Biochemist: A phenylalanine sits in a loop of our target, a peptidase S24/S26A/S26B/S26C domain-containing protein from Bacillales, offering an aromatic ring for a binder to cover.

The target sequence is: MKKVFLAGDAYSSRFFDLSLDDEELSLMPWIAAASYHVARFALLMQDDGLAGLGISSGDALLISDFSMEPITGRPVLVRQEGQYIVRIAKDVNPVECVFTCTNDLPPLILPSENIRITGVVSGIISEPAIHRGIDRQ

The starting minibinder, of 92 residues, is: MSEEEKAEKNLIFFYNRWGKEAAEKLLDHIIDIGVKDEEEKKKAKEKLEEIKKKKPKQKEALASFAKELFEKYKEELKEKLSPELWNLLTYN

Structure prediction before any mutation:
């Protein structure tokens, strides 16, 4: 088992930009994940858009770094101006990006200049046990 | 526009959308799969490391290097890059 830090809204943009120092990281909540998971950090799923993959709101999504493997058809972390959503990548090109849900919601179509694909979902932890940072008494 | 010129343009786009580290990893990957000769590969990796140290104009230097790599190694890259990465880098 290993610790995977749980990025919250307040930390998400700084975490993505690697601006947190060791003291700040030690205060962050975390979840335990199996050692075989490739994960830089975790996020809580915010909605039910991927329920068809067995992912419920509140589940922890393990996020890996960019890799050379294709992302089409995979859940990806999409960021726009410090906010994020996790959706299935359907078409990613320099002009326009298309992301989908597993339910009947229409696809999310965004100008590529307005977004960043910050990572790929590499694992899912349902009903995660969330641990506080090191300042336990 | 040639594929190598497209690669230069689209490396800039890639850098802006996925970030500096992702662009560096992409070029490292391009060298790994596109350059067969070990001596040429070593020189290309050294050039990438020098570009990583540039503070101003690093993005443009990475893009120019992508163009150079495509000029020299296009056939191997076309064969070995994933279709997704090839289509992104040669997007018109």
């Amino acid at each position: 088992m290993k610790k995977v830090f749980l990025a919250g809204d307040a930390y998400s943009s700084r975490f993505f930009d690697l601006s947190l120092d060791d003291e700040e990281l030690s205060l962050m909540p975390w979840i335990a994940a199996a050692s075989y998971h490739v994960a830089r950090f975790a996020l809580l799923m915010q909605d039910d858009g991927l329920a068809g993959l067995g992912i419920s709101s509140g589940d922890a999504l393990l996020i890996s770094d960019f890799s050379m493997e294709p992302i089409t058809g995979r859940p990806v972390l999409v960021r726009q101006e410090g906010q994020y959503i996790v959706r299935i990548a359907k078409d990613v090109n320099p002009v326009e990006c298309v992301f989908t849900c597993t339910n009947d919601l229409p696809p999310l179509i965004l100008p590529s200049e307005n977004i960043r694909i910050t990572g790929v979902v590499s694992g899912i932890i349902s009903e995660p046990a969330i641990h506080r940072g090191i300042d336990r008494q | 526009m040639s594929e190598e010129e497209k690669a230069e343009k689209n490396l800039i786009f890639f850098y802006n959308r996925w970030g500096k580290e992702a662009a560096e990893k992409l070029l490292d990957h391009i060298i790994d799969i596109g350059v067969k000769d070990e001596e040429e590969k070593k020189k290309a990796k050294e050039k990438l490391e020098e570009i990583k140290k540039k503070k101003p104009k690093q993005k443009e230097a990475l893009a120019s290097f992508a163009k150079e790599l495509f000029e020299k190694y296009k056939e191997e890259l076309k064969e070995k890059l994933s279709p997704e990465l090839w289509n992104l880098l040669t997007y018109n």

What evidence do we have on its mutants?

Structural biologist: Every structure and outcome here is a model's prediction, untested by experiment.

Biochemist: How does Arg17 to Glu with Leu85 to Val look for binding?

Structural biologist: Poor; predicted binding deteriorates. The pair reverses a charge in the binder's first helix and shortens a hydrophobic side chain in its fifth. Neither the start nor this mutant docks reliably, so contacts cannot explain the drop. The start remains the current lead.

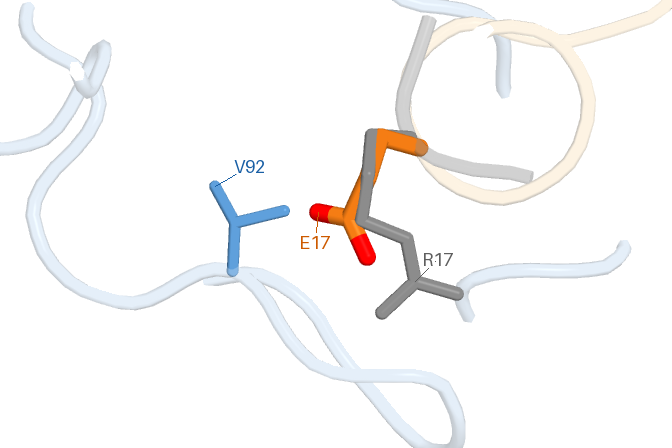
Arg17 to Glu near target Val92, with the old side chain overlaid in gray, the new one in orange and target residues in blue. Here and below, any dashes link polar atoms that lie close in one sampled model; the description keeps to bonds found in a majority of the models.

Biochemist: Is the mutant with Leu85 to Met and Leu88 to Val a stronger binder?

Structural biologist: No, it's predicted to be weaker. Both mutations keep the fifth helix hydrophobic while reshaping its surface, but without a dependable pose I can't blame either one.

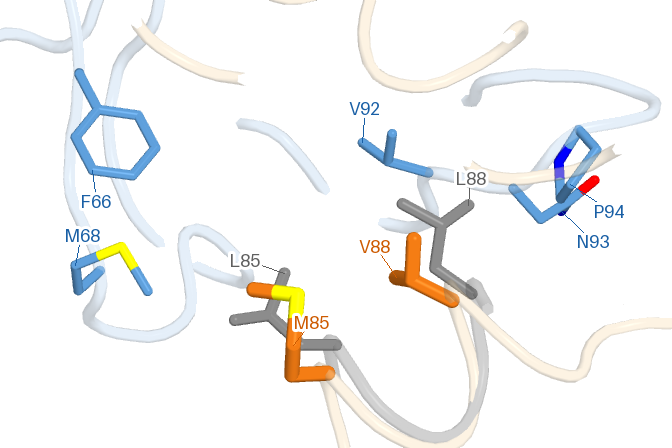
Leu85 to Met and Leu88 to Val, with target Phe66, Met68, Val92, Asn93 and Pro94.

Biochemist: Does Glu84 to Tyr compromise binding relative to the current lead?

Structural biologist: Yes, in the model it does. An aromatic ring replaces an acid in the fifth helix, and the binder's placement remains too uncertain to say why that hurts.

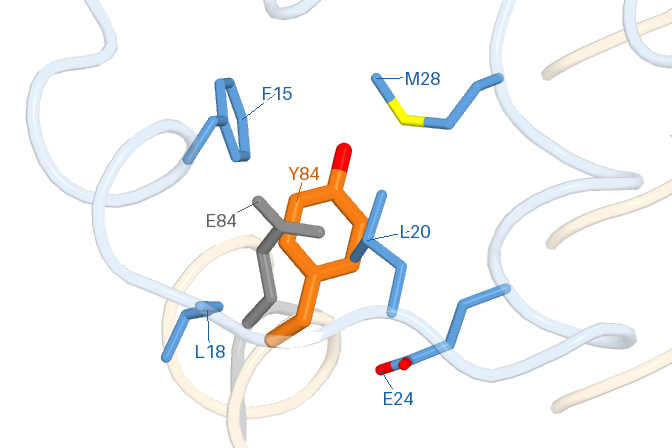
Glu84 to Tyr, with the old binder overlaid on the new pose beside target Phe15, Leu18, Leu20, Glu24 and Met28.

Biochemist: Is complex formation favoured or disfavoured by Phe13 to Trp?

Structural biologist: Favoured, by prediction. The binder now has a defined pose, with Trp13, in the first helix, lying against target Val92, Asn93, Pro94 and Ser112 and hydrogen bonding to that serine. Tryptophan offers a broader ring and an NH donor that phenylalanine lacks, which may help seat it. This becomes the current lead.

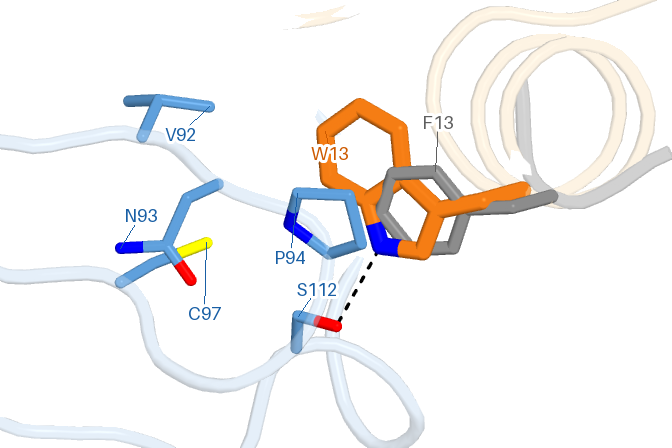
Phe13 to Trp among target Val92, Asn93, Pro94, Cys97 and Ser112.

Biochemist: How does Trp13 to Ser look?

Structural biologist: Very poor; computed binding falls sharply, and the defined pose is lost. Serine can hydrogen bond too, but is probably too short to reach target Pro94 and its neighbours. We keep Trp13.

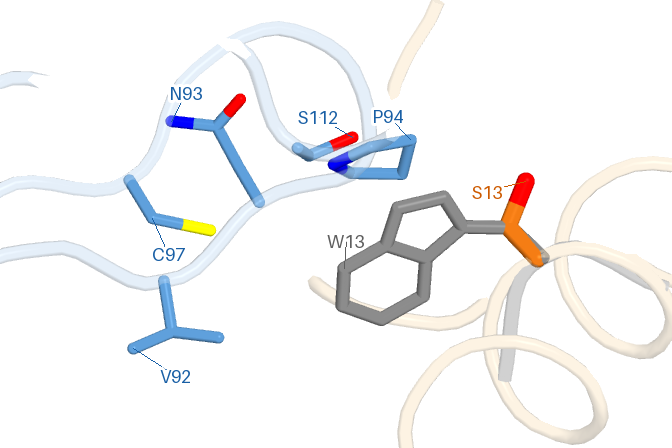
Trp13 to Ser, with target Val92, Asn93, Pro94 and Ser112.

Biochemist: Is the Arg17 to Ile mutant a stronger binder?

Structural biologist: Yes, it's predicted to be far stronger. The arginine touches target Glu113 and Ile115 and hydrogen bonds to the backbone of Ser112 and Ile115. Isoleucine gives up those bonds and rests along target Ile115, Arg116 and Ile117, keeping a backbone-to-backbone hydrogen bond with Ile117. A compact, branched hydrocarbon seems to suit this strand better than a long, charged chain. The current lead now carries Trp13 and Ile17.

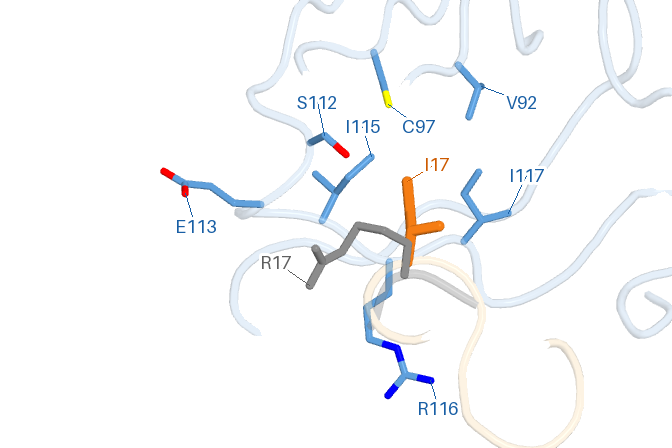
Arg17 to Ile beside target Ser112, Glu113, Ile115, Arg116 and Ile117.

Biochemist: Does Asn10 to Trp with Tyr91 to Trp compromise binding?

Structural biologist: Yes, severely, according to the prediction. Binder Asn10, in the first helix, only grazes target Pro94, while Tyr91, in a binder loop, covers target Asn93, Pro94 and Val95. The mutant has no settled pose. Two bulky rings may crowd that target loop, though their effects can't be separated.

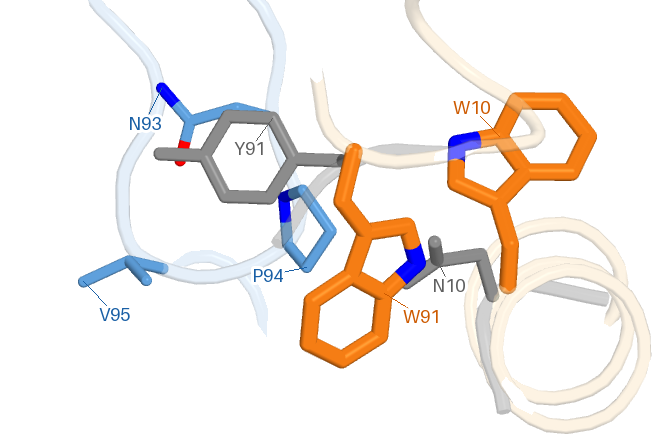
Asn10 to Trp and Tyr91 to Trp around target Asn93, Pro94 and Val95.

Biochemist: Is complex formation favoured or disfavoured by Ile17 to Trp with Trp18 to Tyr?

Structural biologist: Strongly disfavoured in the model. In the current lead, Ile17 lies along the target strand, and its neighbour Trp18 nestles among target Phe66, Ile71, Ile117 and Val120. The mutant docks differently: Trp17 meets target Phe15, Phe16, Leu18, Phe41 and Thr118, while Tyr18 meets target Arg40, Asp65 and Phe66. Despite fresh hydrogen bonds to Arg40 and Thr118 on the target, the shift suggests mainly that the pair no longer fits the original site.

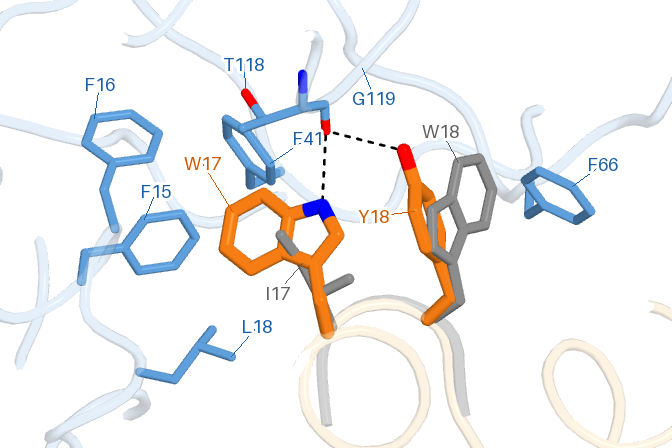
Ile17 to Trp and Trp18 to Tyr, with target Phe15, Phe16, Leu18, Phe41, Phe66 and Thr118.

Biochemist: How does Tyr91 to Leu look for binding?

Structural biologist: Poor; modelled binding declines. Leucine still touches target Asn93 but loses Pro94 and Val95, although binder Asn10 now settles against Pro94. A flat ring probably spans this loop better than a branched chain.

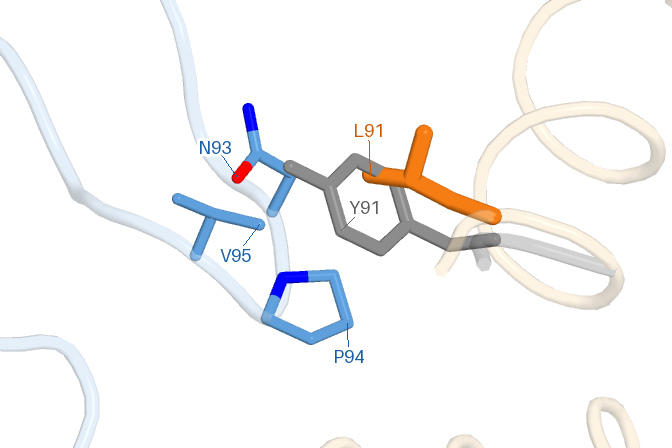
Tyr91 to Leu beside target Asn93, Pro94 and Val95.

Biochemist: Does Trp13 to Lys with Leu88 to Met make a stronger binder?

Structural biologist: Yes, a stronger one is predicted. Of tryptophan's target contacts, Lys13 retains only Pro94, and the hydrogen bond to Ser112 goes. But Met88 sits against target Val92, Asn93 and Pro94, which leucine hardly reaches. Binder Asn10 also closes on Pro94, Ile17 trades target Ile115 for Ser112, and the backbone of Trp18 gains a hydrogen bond to target Arg116.

Flexible methionine may take over the packing that tryptophan supplies, but neither mutation appears alone, so the credit belongs to the pair. Both join Ile17 in the current lead.

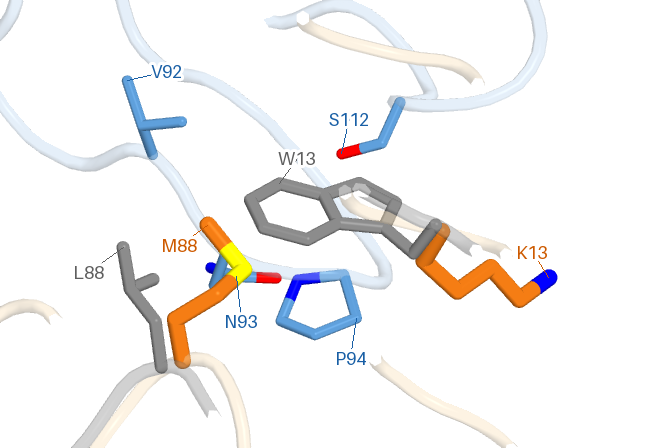
Trp13 to Lys and Leu88 to Met, with target Val92, Asn93, Pro94 and Ser112.

Biochemist: Does Glu84 to Ile compromise binding relative to that lead?

Structural biologist: Yes, the predicted loss is large. Binder Glu84 leans on target Pro70 and hydrogen bonds to the backbone of Ile71 and Thr72, as well as the Thr72 side chain. Isoleucine's side chain can accept no such bonds, which may be why the mutant can't be placed reliably.

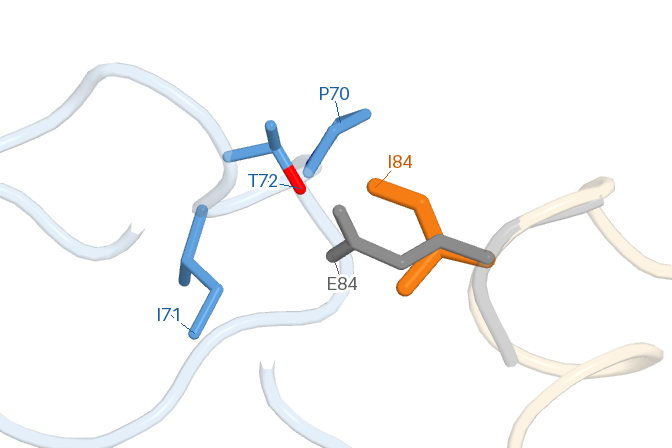
Glu84 to Ile beside target Pro70, Ile71 and Thr72.

Biochemist: Is complex formation favoured or disfavoured by Tyr91 to Thr?

Structural biologist: Heavily disfavoured, the model says, and the docking turns uncertain. Threonine keeps a hydroxyl but is presumably too small to replace the ring across target Asn93, Pro94 and Val95.

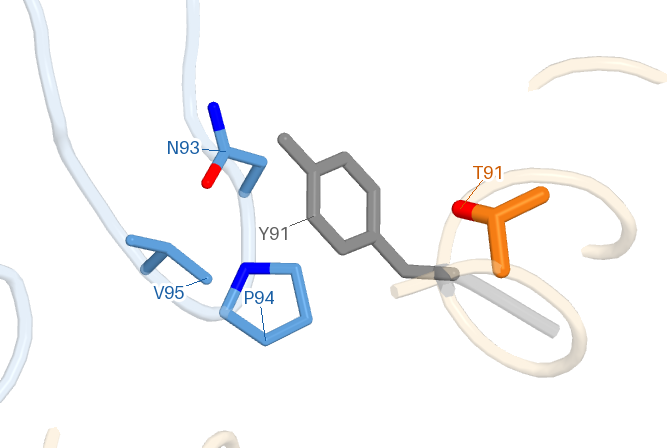
Tyr91 to Thr, with target Asn93, Pro94 and Val95.

Biochemist: How does Trp18 to Tyr look on its own?

Structural biologist: Poor; binding is expected to weaken. Tyrosine keeps target Phe66, Ile71 and Ile117 but loses Val120 and the backbone's hydrogen bond to Arg116. Binder Met88 also slips off target Val92. The smaller, more polar ring apparently fills this hydrophobic patch less well.

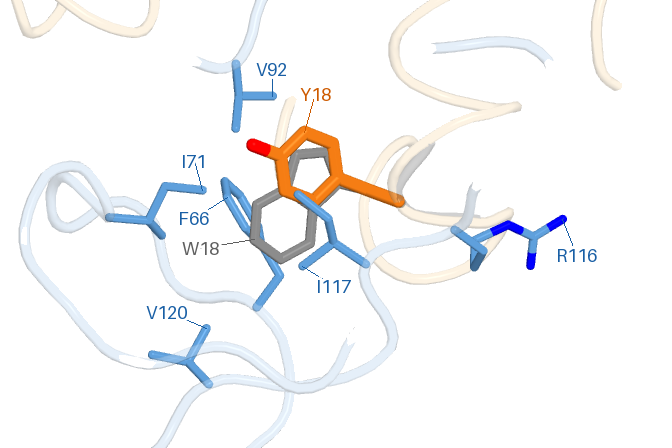
Trp18 to Tyr among target Phe66, Ile71, Val92, Arg116, Ile117 and Val120.

Biochemist: Is the mutant with Asn10 to Phe and Leu26 to Pro a stronger binder?

Structural biologist: No, it's computed to be far weaker, with no trustworthy pose. In the current lead, Asn10 rests on target Pro94, and Leu26, in the second helix, just brushes target Met68. Proline could disrupt that helix, phenylalanine could crowd the target loop, or both.

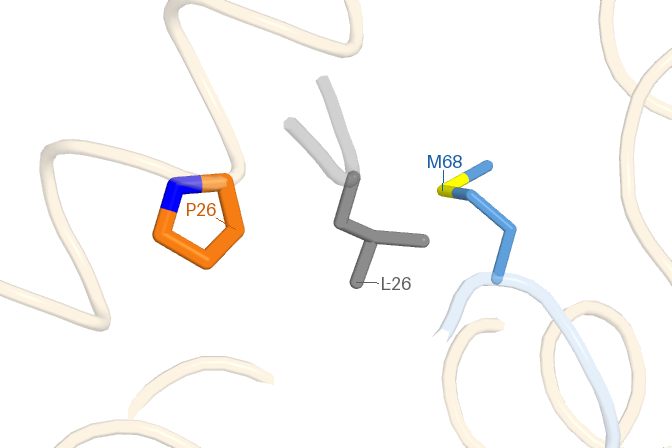
Leu26 to Pro near target Met68.

Biochemist: Does Asn10 to Ser with Tyr91 to Met compromise binding?

Structural biologist: Yes, predicted binding suffers badly, and no clear pose emerges. Both original residues touch target Pro94, so shortening one and removing the other's ring may loosen the hold on that loop. Their shares are unknown.

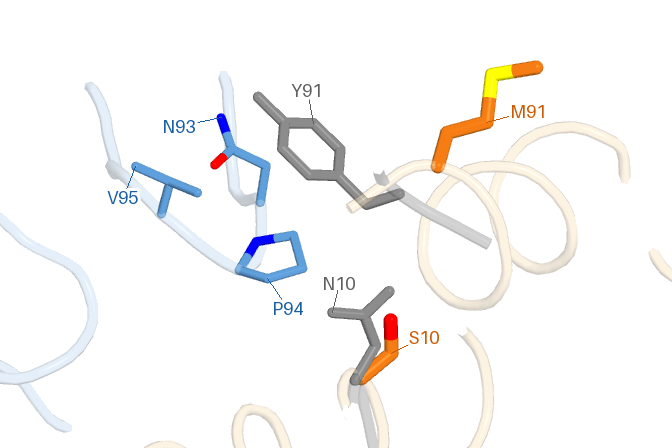
Asn10 to Ser and Tyr91 to Met around target Asn93, Pro94 and Val95.

Biochemist: Is complex formation favoured or disfavoured by Glu84 to Tyr, now in the current lead?

Structural biologist: Strongly disfavoured in the prediction, which no longer settles on a placement. Tyrosine's hydroxyl, on a bulky ring, probably can't reproduce the carboxylate's bonds to target Ile71 and Thr72.

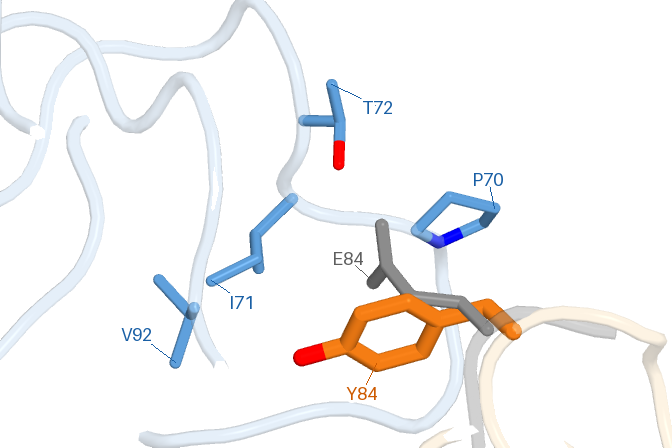
Glu84 to Tyr, with target Pro70, Ile71, Thr72 and Val92.

Biochemist: How does Ala22 to Met with Leu26 to Ile look?

Structural biologist: Very poor; modelled binding drops steeply, and the pose becomes unreliable. In the binder's second helix, Ala22 sits against target Phe66, while Leu26 skims target Met68. Methionine may lack room beside that ring, though the β-branched isoleucine could also disturb the helix.

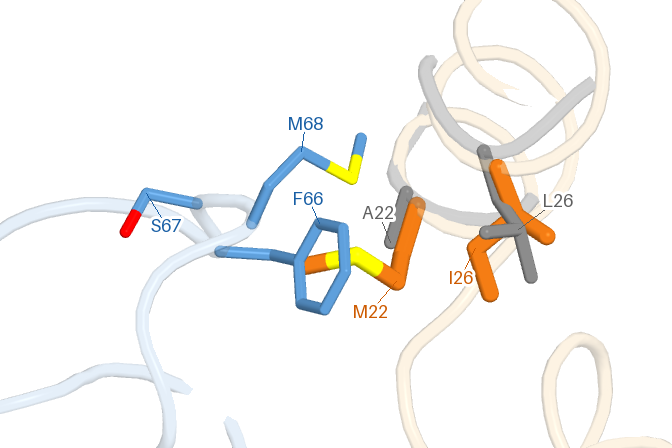
Ala22 to Met and Leu26 to Ile beside target Phe66, Ser67 and Met68.

Biochemist: Is the Glu84 to Thr mutant a stronger binder?

Structural biologist: No, it's predicted to be much weaker. Where glutamate engages target Pro70, Ile71 and Thr72, threonine makes no lasting contact, and binder Trp18 loses its backbone hydrogen bond to target Arg116. Taken with isoleucine and tyrosine, this suggests the position needs glutamate's combination of reach and hydrogen bond acceptors.

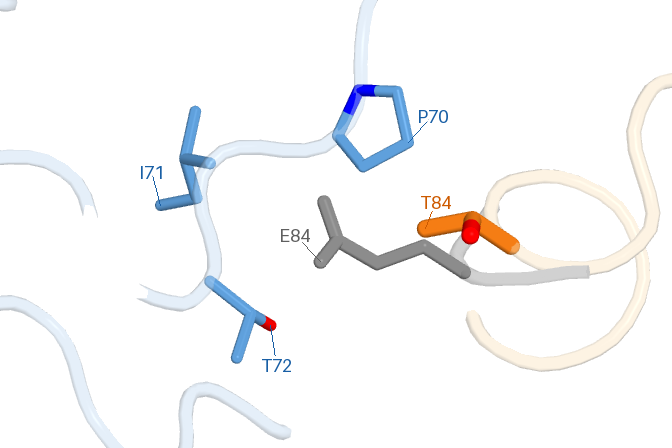
Glu84 to Thr beside target Pro70, Ile71 and Thr72.

Biochemist: Which design is best overall?

Structural biologist: The one differing from the start by Phe13 to Lys, Arg17 to Ile and Leu88 to Met. It is predicted to bind far better, through a confidently modelled interface.

Its sequence is: MSEEEKAEKNLIKFYNIWGKEAAEKLLDHIIDIGVKDEEEKKKAKEKLEEIKKKKPKQKEALASFAKELFEKYKEELKEKLSPELWNMLTYN

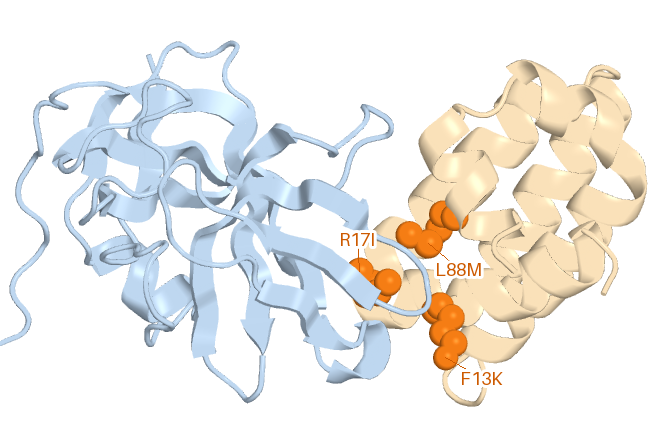
The whole final complex, with the target pale blue, the binder pale orange and the side chains that differ from the start as orange spheres.

Biochemist: So what does this target want from a binder?

Structural biologist: The predictions favour a hydrophobic centre: a compact Ile17 against the strand at target Ile117, and a large aromatic Trp18 reaching from target Phe66 to Val120. Binder Phe14 and the small Ala22 also cover Phe66, and His29 meets target Met68. A polar anchor comes from Glu84, whose carboxylate engages target Ile71 and Thr72. The loop around target Pro94 is best served by the ring of Tyr91, the pairing of Lys13 with Met88, and Asn10 alongside.

They disfavour replacing Glu84 or Tyr91, shrinking Trp18, and, at least alongside Leu88, putting serine at 13. Bulk at binder positions 10, 17 or 22 and proline at 26 also look risky, though that evidence comes only from paired mutations.